# Side-chain swaps in an antibody Fv against a bacterial DUF6883 protein

An arginine on a β-strand, long, positively charged and able to donate several hydrogen bonds, was the most distinctive residue of the site examined here. The target was a bacterial DUF6883 domain-containing protein, possibly a single domain of it, and the binder was an antibody Fv.

Target sequence: MELPNAGSAIVTTDKLRAYLLSDAHPVGQYKALFFKNLGYDEADADILRQDLLNIAAEQEISDSQQSAYGTKYIVDGPVRTPSGNEVSIRTVWIVESGTSEPRLVTAYPI

Starting heavy and light chains: VH: QVQLVQSGAEVKKPGASVKVSCKASGYTFTSYGINWVRQAPGQGLEWMGEILPNINITYYDEKFQGRVTMTRDTSISTAYMELSRLRSDDTAVYYCARLDHKPSESPDYWGQGTTVTVSS VL: DIQMTQSPSFLSASVGDRVTITCRASQSILFQLAWYQQKPEKAPKRLIYKVSNLASGVPSRFSGSGSGTEFTLTISSLQPEDFATYYCQQHFGAFTTFGQGTKLEIK

Folding the sequences together gives this model.
């Protein structure tokens, strides 16, 4: 089963810069270190966005759960990182109640 | 067939370091993550961290950040966990465990455990 | 950090009884939960993965259910070899955590 409306999935600039690639956010800081170790830095935000969107478009859902806020989905898939490695990334998406477009919640290597 | 074989028991003094090894066989070492989990006498399981051997990415529980280092040598299919500045409350059995990627990301095979005793 | 709370911490039951152990997560972990059995002086053994899937070689008297924040492990007819401590573990996030354990004694 595929992520609903995957072609319209959203990875916001705030998510990329303030959370996934940020040194300042405690939780995002740890995840930014993961992506920095894979070769992504602040200048690679558009590359990271596209890599995460490709997972959403090309891979099957590995888990999902409906909640009061909407439906969360786990989509795991490979990327080829700027450092040249192929790695598996877990991406977590939400389709909020009353919306149709998946929005990235978090991502990290697995 | 899948096996994780750990190094032998260690007795250490407070302030020392210990390095536990975990040699994997029966599968492709770089295709699976390795968890490190400890268990103090009479206590529950405590997750310490994880290493992804292919890309050398580590995740450490906050409790151990700054004292633990997880490494690996892919040429001999071996993972290592080093814990520094040991205290008496670090006395525990230390386990390595393989994370399966199919069908889940949970430990499926465990090492036999390594007893580390920290005493003055 | 996702905290896992098991109940009961201690359980005494007779051979043949049906027993249920529960595990509650501090936030939704979808179906990303496993159950382990640990006998004294032994490494843990995985019983169930992804809430309800029996690991290879695990007897069918073991079953799991739940989703989101509340999960159960059930032993339908307790056997003498089921004396052990049982743990749940979430693996939703990068930082996994175990429940504190449930010690099951056979009477």
């Amino acid at each position: 089963m595929e992520l609903p409306n995957a072609g319209s999935a959203i990875v916001t600039t705030d998510k990329l810069r303030a959370y996934l690639l940020s040194d300042a956010h405690p939780v995002g800081q740890y995840k930014a270190l993961f992506f920095k170790n894979l070769g992504y830095d602040e200048a690679d935000a558009d590359i990271l966005r596209q890599d995460l969107l490709n997972i959403a478009a090309e891979q099957e859902i590995s888990d999902s759960q409906q909640s009061a806020y909407g439906t969360k989905y786990i989509v795991d898939g490979p990327v080829r990182t700027p450092s040249g490695n192929e790695v598996s990334i877990r991406t977590v998406w939400i389709v909020e109640s009353g919306t149709s477009e998946p929005r990235l919640v978090t991502a990290y290597p697995i | 067939q899948v096996q994780l074989v750990q190094s032998g028991a260690e007795v250490k003094k407070p302030g020392a370091s210990v390095k536990v090894s975990c040699k994997a066989s029966g599968y492709t070492f770089t295709s699976y993550g390795i968890n490190w989990v400890r268990q103090a006498p009479g206590q529950g399981l405590e997750w310490m961290g994880e290493i992804l051997p292919n890309i050398n990415i580590t995740y450490y529980d906050e409790k151990f950040q700054g004292r633990v280092t997880m490494t690996r040598d892919t040429s001999i299919s071996t993972a290592y966990m080093e814990l520094s500045r040991l205290r008496s409350d670090d006395t525990a059995v230390y386990y390595c465990a393989r994370l399966d990627h199919k069908p889940s990301e949970s430990p499926d095979y465990w090492g036999q455990g390594t007893t580390v005793t920290v005493s003055s | 950090d996702i905290q896992m709370t098991q109940s009961p911490s201690f359980l005494s039951a007779s051979v043949g009884d049906r027993v249920t152990i529960t595990c509650r997560a501090s936030q939704s972990i979808l179906f990303q939960l496993a159950w382990y059995q640990q006998k004294p002086e032994k490494a843990p053994k995985r019983l169930i993965y992804k809430v309800s899937n029996l690991a290879s070689g695990v007897p069918s008297r073991f079953s799991g259910s739940g989703s989101g924040t509340e999960f159960t492990l059930t032993i339908s007819s307790l056997q003498p070899e089921d004396f052990a401590t049982y743990y749940c573990q979430q693996h939703f996030g990068a930082f996994t955590t175990f429940g504190q354990g449930t010690k099951l004694e056979i009477k």

Residues were numbered sequentially along each chain, not by an antibody scheme. All structures were computed rather than measured, and each verdict on binding was a prediction drawn from the modeled interface. The starting design could not be placed on the target with confidence.

## 1. Light Q32→W

Swapping light Q32 in CDR-L1 for tryptophan reduced predicted binding. A flexible polar amide gave way to the largest aromatic side chain. Neither version had a dependable pose, so no contacts could explain the decline, and the glutamine was retained.

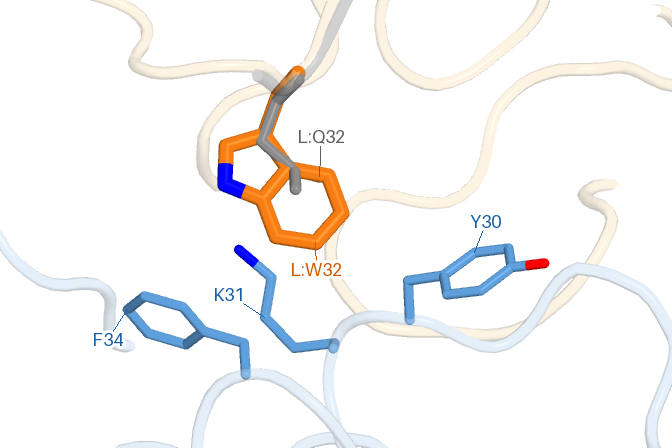
Light Q32→W near target Y30, K31 and F34, with the old binder laid onto the new pose, the old side chain in gray, the new one in orange and target residues in blue. These views use one predicted model apiece and draw its polar contacts as dashes; the discussion ignores those that don't recur across predictions.

## 2. Light H91→E

With glutamate in place of light H91, the design ranked lower than the start. The swap put a negative charge in CDR-L3 where a mostly neutral ring had been. The Fv's placement remained uncertain, leaving the cause unresolved, and the swap was dropped.

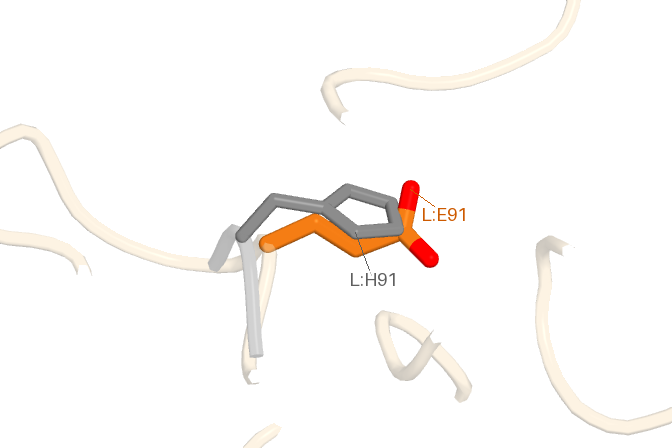
Light H91→E, with no target residue close enough to be drawn.

## 3. Light A94→L

Leucine at light position 94, also in CDR-L3, was predicted to impair binding. It offered more hydrophobic surface than alanine, but such surface generally pays off only against a matching patch. No reliable interface emerged, and the start remained the best design so far.

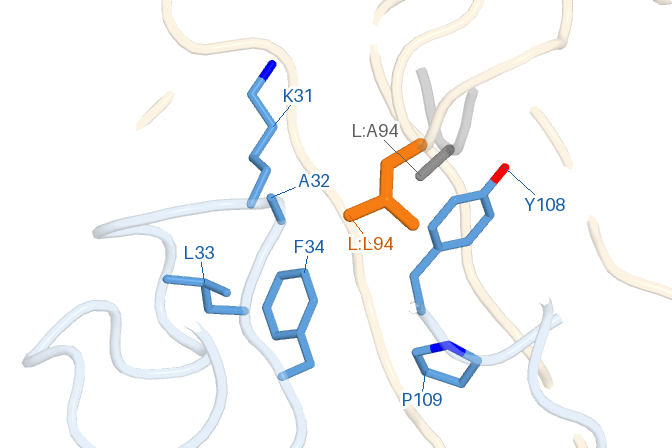
Light A94→L, shown with target K31, A32, L33, F34, Y108 and P109.

## 4. Heavy I55→H

The CDR-H2 swap heavy I55→H was predicted to be harmful. It exchanged a branched hydrocarbon for a more polar ring. Lost hydrophobic character may have mattered, although without a trustworthy pose this could not be tied to any contact. Isoleucine stayed.

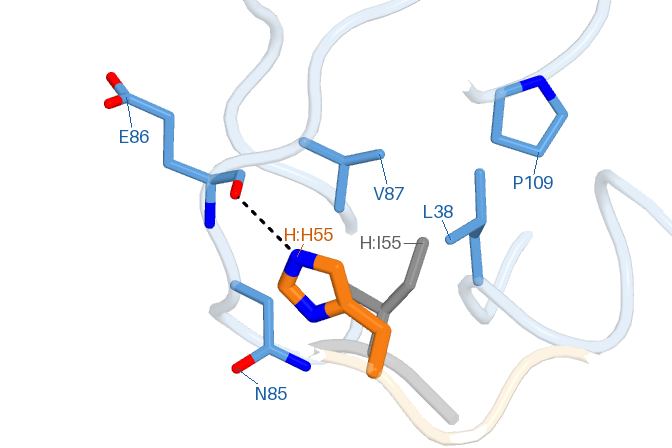
Heavy I55→H, shown with target L38, N85, E86, V87 and P109.

## 5. Light L30→W

Predicted binding was reduced when light L30 became tryptophan. This CDR-L1 position remained hydrophobic but grew much bulkier. The complex was still too uncertain for its contacts to be interpreted, and the starting design was kept.

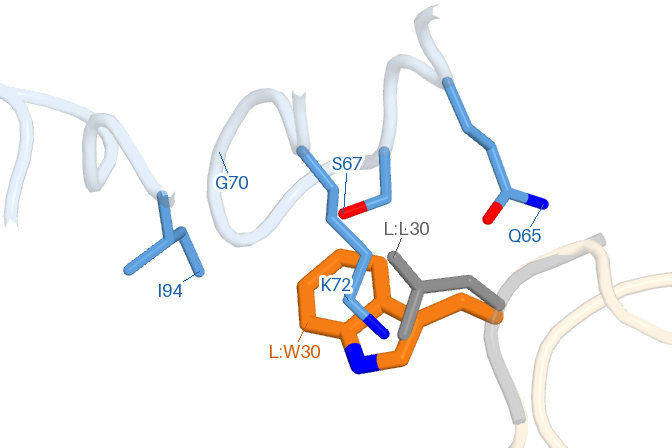
Light L30→W near target Q65, S67, G70, K72 and I94, with the old binder laid onto the new pose.

## 6. Heavy P103→E

Heavy P103→E, in CDR-H3, ranked lower than the start. Replacing proline with glutamate both freed the backbone and added a charge. Either could have been costly, but the unsettled models did not distinguish them, and the swap was not carried forward.

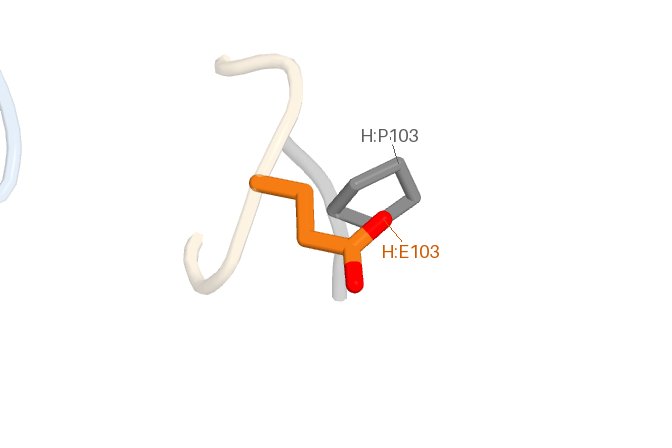
Heavy P103→E, with no target residue near enough to appear.

## 7. Light F31→S

Swapping light F31 in CDR-L1 for serine greatly improved predicted binding. Whereas the phenylalanine design had no dependable placement, this one settled onto the target, with a backbone hydrogen bond between light S31 and target D63.

A small polar residue suits the neighborhood of an aspartate, whose charge needs water or hydrogen-bond donors. The phenyl ring had plausibly crowded this strand and kept the loop from seating. The serine variant became the best design so far.

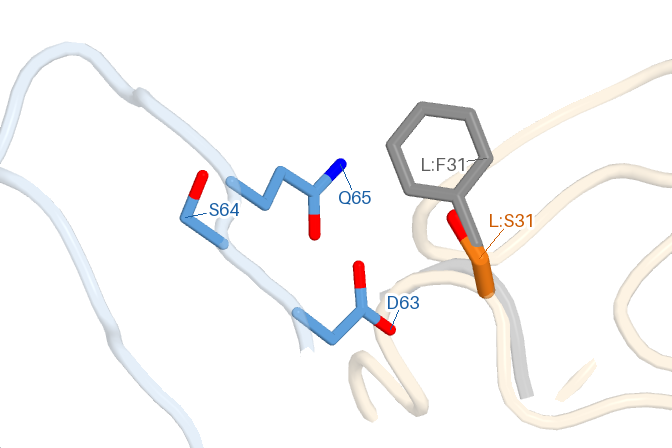
Light F31→S beside target D63, S64 and Q65.

## 8. Light H91→N

Asparagine at light position 91 left predicted binding essentially unchanged from the best design so far. Histidine and asparagine each made a backbone hydrogen bond to target R90. A main-chain contact can survive a change of side chain, which probably explained the tolerance. That did not make every residue acceptable, since glutamate had ranked lower in the starting background. Histidine was retained.

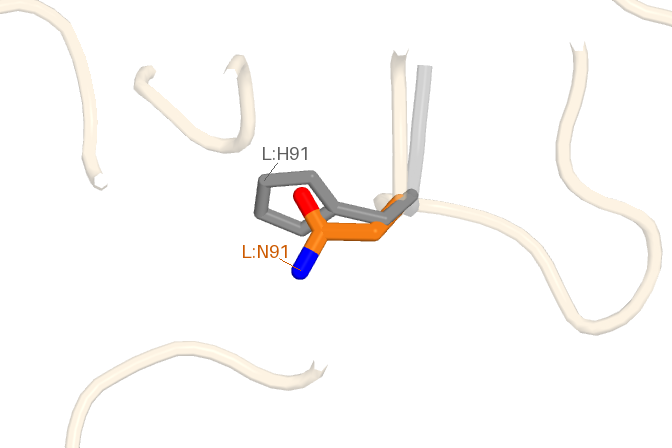
Light H91→N, with no target residue within drawing range.

## 9. Light A94→F

Light A94→F was predicted to impair binding. Alanine had rested against target F34 and Y108; phenylalanine kept those contacts and also reached target K31. Elsewhere, however, heavy I57 lost contact with target N37, and heavy Q65 with target Y30.

The larger side chain may have acted as a wedge, gaining local contact while shifting the heavy chain. The earlier result with leucine was also consistent with limited room at this position. Alanine stayed in place.

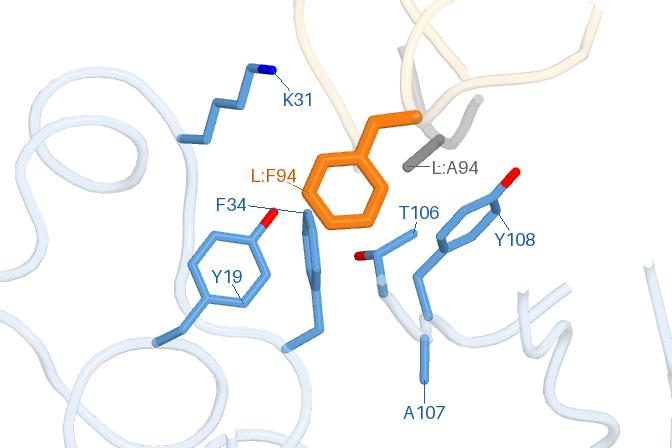
Light A94→F among target Y19, K31, F34, T106, A107 and Y108.

## 10. Light S31→L

With leucine replacing light S31, the design ranked far lower. Serine had made a backbone hydrogen bond to target D63, but the leucine variant could no longer be positioned reliably at all.

Both an aromatic and an aliphatic side chain had now fared much worse than serine here. This suggested that bulky nonpolar groups fitted poorly beside the aspartate, although size and polarity were not tested separately. Serine was kept.

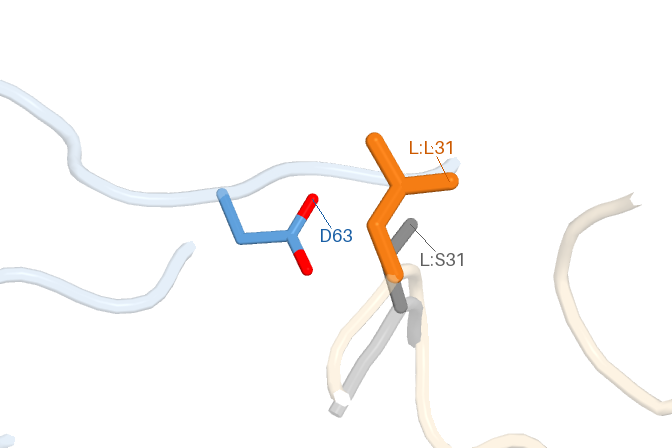
Light S31→L next to target D63.

## 11. Heavy I57→Y

Tyrosine at heavy position 57 in CDR-H2 was predicted to be harmless, with no clear benefit. Isoleucine had lain against the target's helical residues N37 and L38. Tyrosine preserved those contacts, extended to target F34 and P109, and hydrogen-bonded to the F34 backbone.

The richer contacts did not raise the ranking, perhaps because ordering a larger side chain and stripping water from its hydroxyl offset the gain. The best design so far kept its isoleucine.

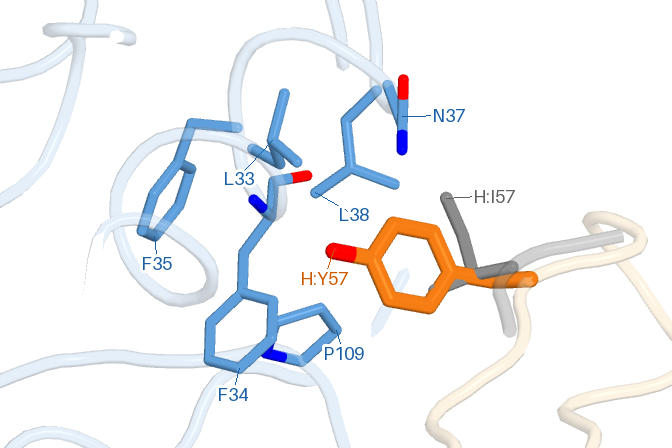
Heavy I57→Y, shown with target L33, F34, F35, N37, L38 and P109.

## 12. Light L30→F

Predicted binding was about the same after light L30→F. Both side chains covered the strand surface formed by target D63, S64, Q65, K72 and I74. Farther away, heavy N54 gained a hydrogen bond to the backbone of target E86, while heavy Q65 lost contact with target Y30.

The patch apparently accepted either hydrophobic shape, and the distant changes may have balanced or mattered little. Tryptophan's lower rank in the starting background cautioned against extending this to any large residue. Leucine was retained.

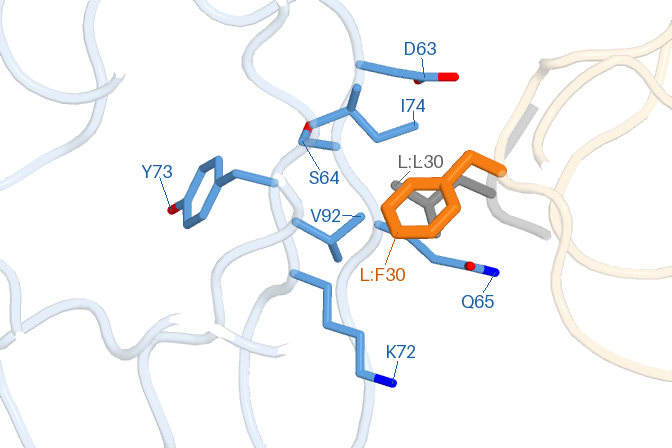
Light L30→F, shown with target D63, S64, Q65, K72, Y73, I74 and V92.

## 13. Heavy E105→S

The CDR-H3 swap heavy E105→S was predicted to be helpful. Glutamate had pressed against target I110, whereas serine only grazed target I110 and R90. Light A94 also lost its contact with target F34.

The contacts alone did not explain the gain. One possibility was that holding a carboxylate against a hydrophobic side chain, with no salt bridge to compensate, carried a desolvation cost that a small neutral residue avoided. This variant, carrying light S31 and heavy S105, became the best design so far.

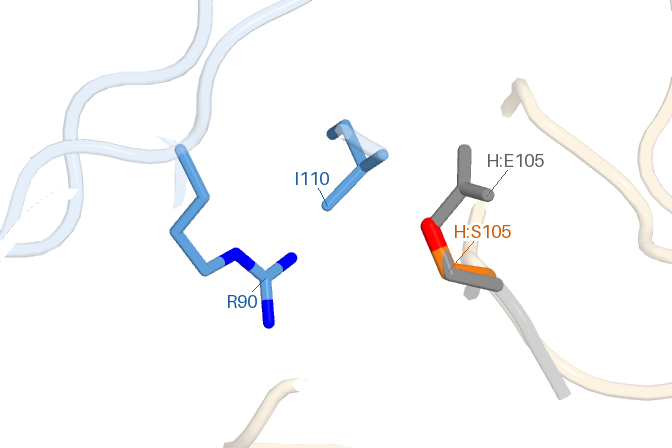
Heavy E105→S near target R90 and I110.

## 14. Heavy Y59→T

Threonine in place of heavy Y59 reduced predicted binding. The CDR-H2 tyrosine had packed against target F34 and hydrogen-bonded to the backbone of target P109. The shorter threonine still touched F34 but lacked the hydrogen bond. Because the ring and the bond disappeared together, this trial could not assign the loss to either one. Tyrosine stayed.

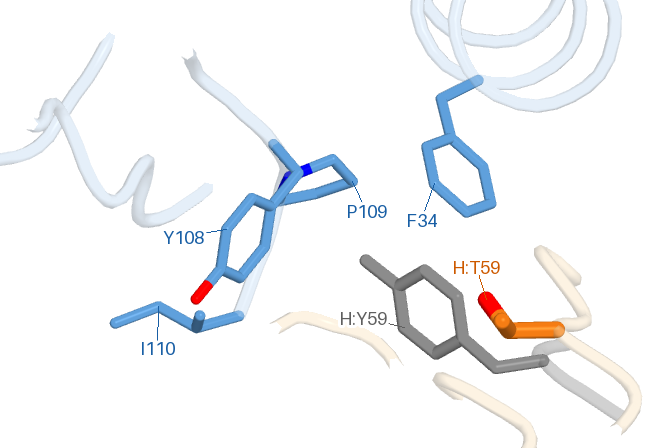
Heavy Y59→T, shown with target F34, Y108, P109 and I110.

## 15. Heavy Y59→F

Heavy Y59→F ranked about level with the best design so far. Like threonine, phenylalanine maintained contact with target F34 and gave up the hydrogen bond to target P109, but it preserved the aromatic ring.

Together, the two swaps implied that the ring supplied most of this position's value. The hydroxyl probably added little because its bond to the target merely replaced one to water. With no advantage to the swap, tyrosine was retained.

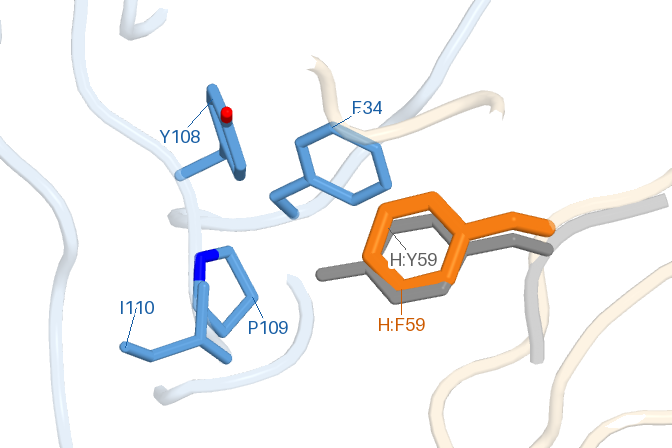
Heavy Y59→F, shown with target F34, Y108, P109 and I110.

## 16. Light A94→P

Proline at light position 94 was predicted to improve binding. Alanine and proline both lay against target Y108, so no new partner accounted for the difference.

Proline restricts the backbone and may have held CDR-L3 in a shape suited to the target. It is also compact, whereas leucine and phenylalanine, both harmful in the predictions, project farther from the loop. The swap was carried forward.

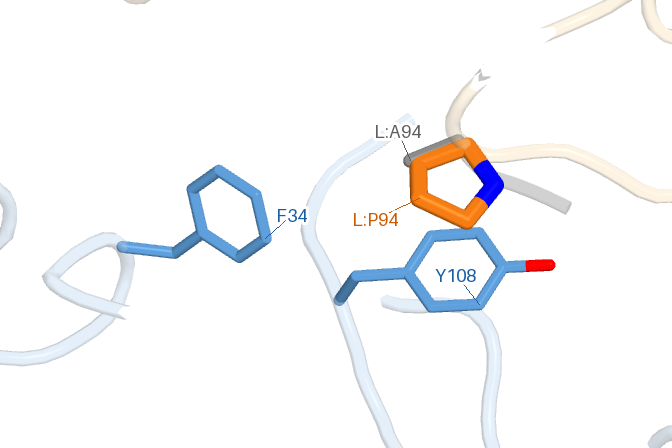
Light A94→P beside target F34 and Y108.

## The highest-ranked design

The best design overall combined light F31→S, heavy E105→S and light A94→P. It ranked far higher than the start, and its interface was predicted with moderate confidence.

Final heavy and light chains: VH: QVQLVQSGAEVKKPGASVKVSCKASGYTFTSYGINWVRQAPGQGLEWMGEILPNINITYYDEKFQGRVTMTRDTSISTAYMELSRLRSDDTAVYYCARLDHKPSSSPDYWGQGTTVTVSS VL: DIQMTQSPSFLSASVGDRVTITCRASQSILSQLAWYQQKPEKAPKRLIYKVSNLASGVPSRFSGSGSGTEFTLTISSLQPEDFATYYCQQHFGPFTTFGQGTKLEIK

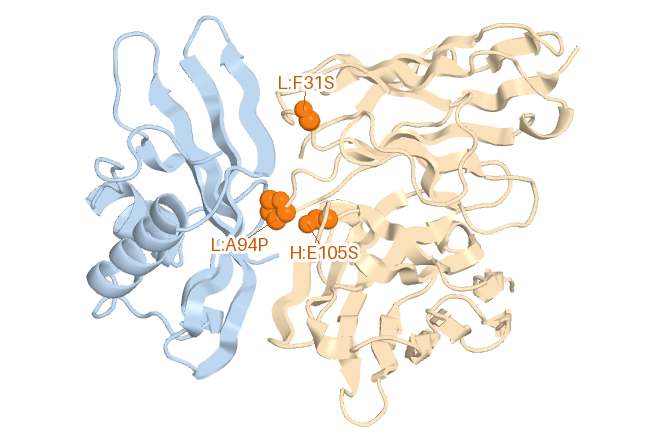
The whole final complex, with the target in pale blue, the binder in pale orange and side chains that differ from the start as orange spheres.

## What the predictions favored

Along the target's strands, the predictions favored a hydrophobic residue flanked by polar ones. Light L30, for which phenylalanine served equally well, covered target D63 to Q65 and K72 to I74. Light S31 and Q32 hydrogen-bonded to target D63, with Q32 also reaching target R90. Light S28 bonded to target Q65, and light K50 to the backbone of target S62.

Around target R90 and Y108, the modeled interface used backbone hydrogen bonds from light H91, F92 and G93, with a compact proline preferred at light 94. Aromatic side chains added packing: light F92 against target I74 and V92, and light F95 against target V27 and Y30.

The heavy chain contributed mainly hydrophobic surface. Heavy L52, I55 and I57 covered the region around target L38, V87, P109 and I110, and an aromatic ring at heavy 59 was favored against target F34. At heavy 105, small neutral serine was preferred.

The predictions argued most strongly against bulky nonpolar residues at light 31. They also disfavored large side chains at light 94, glutamate at heavy 105 and loss of the ring at heavy 59. Overall, they favored compact residues where the loops approached the target closely, and added contacts alone did not improve predicted binding.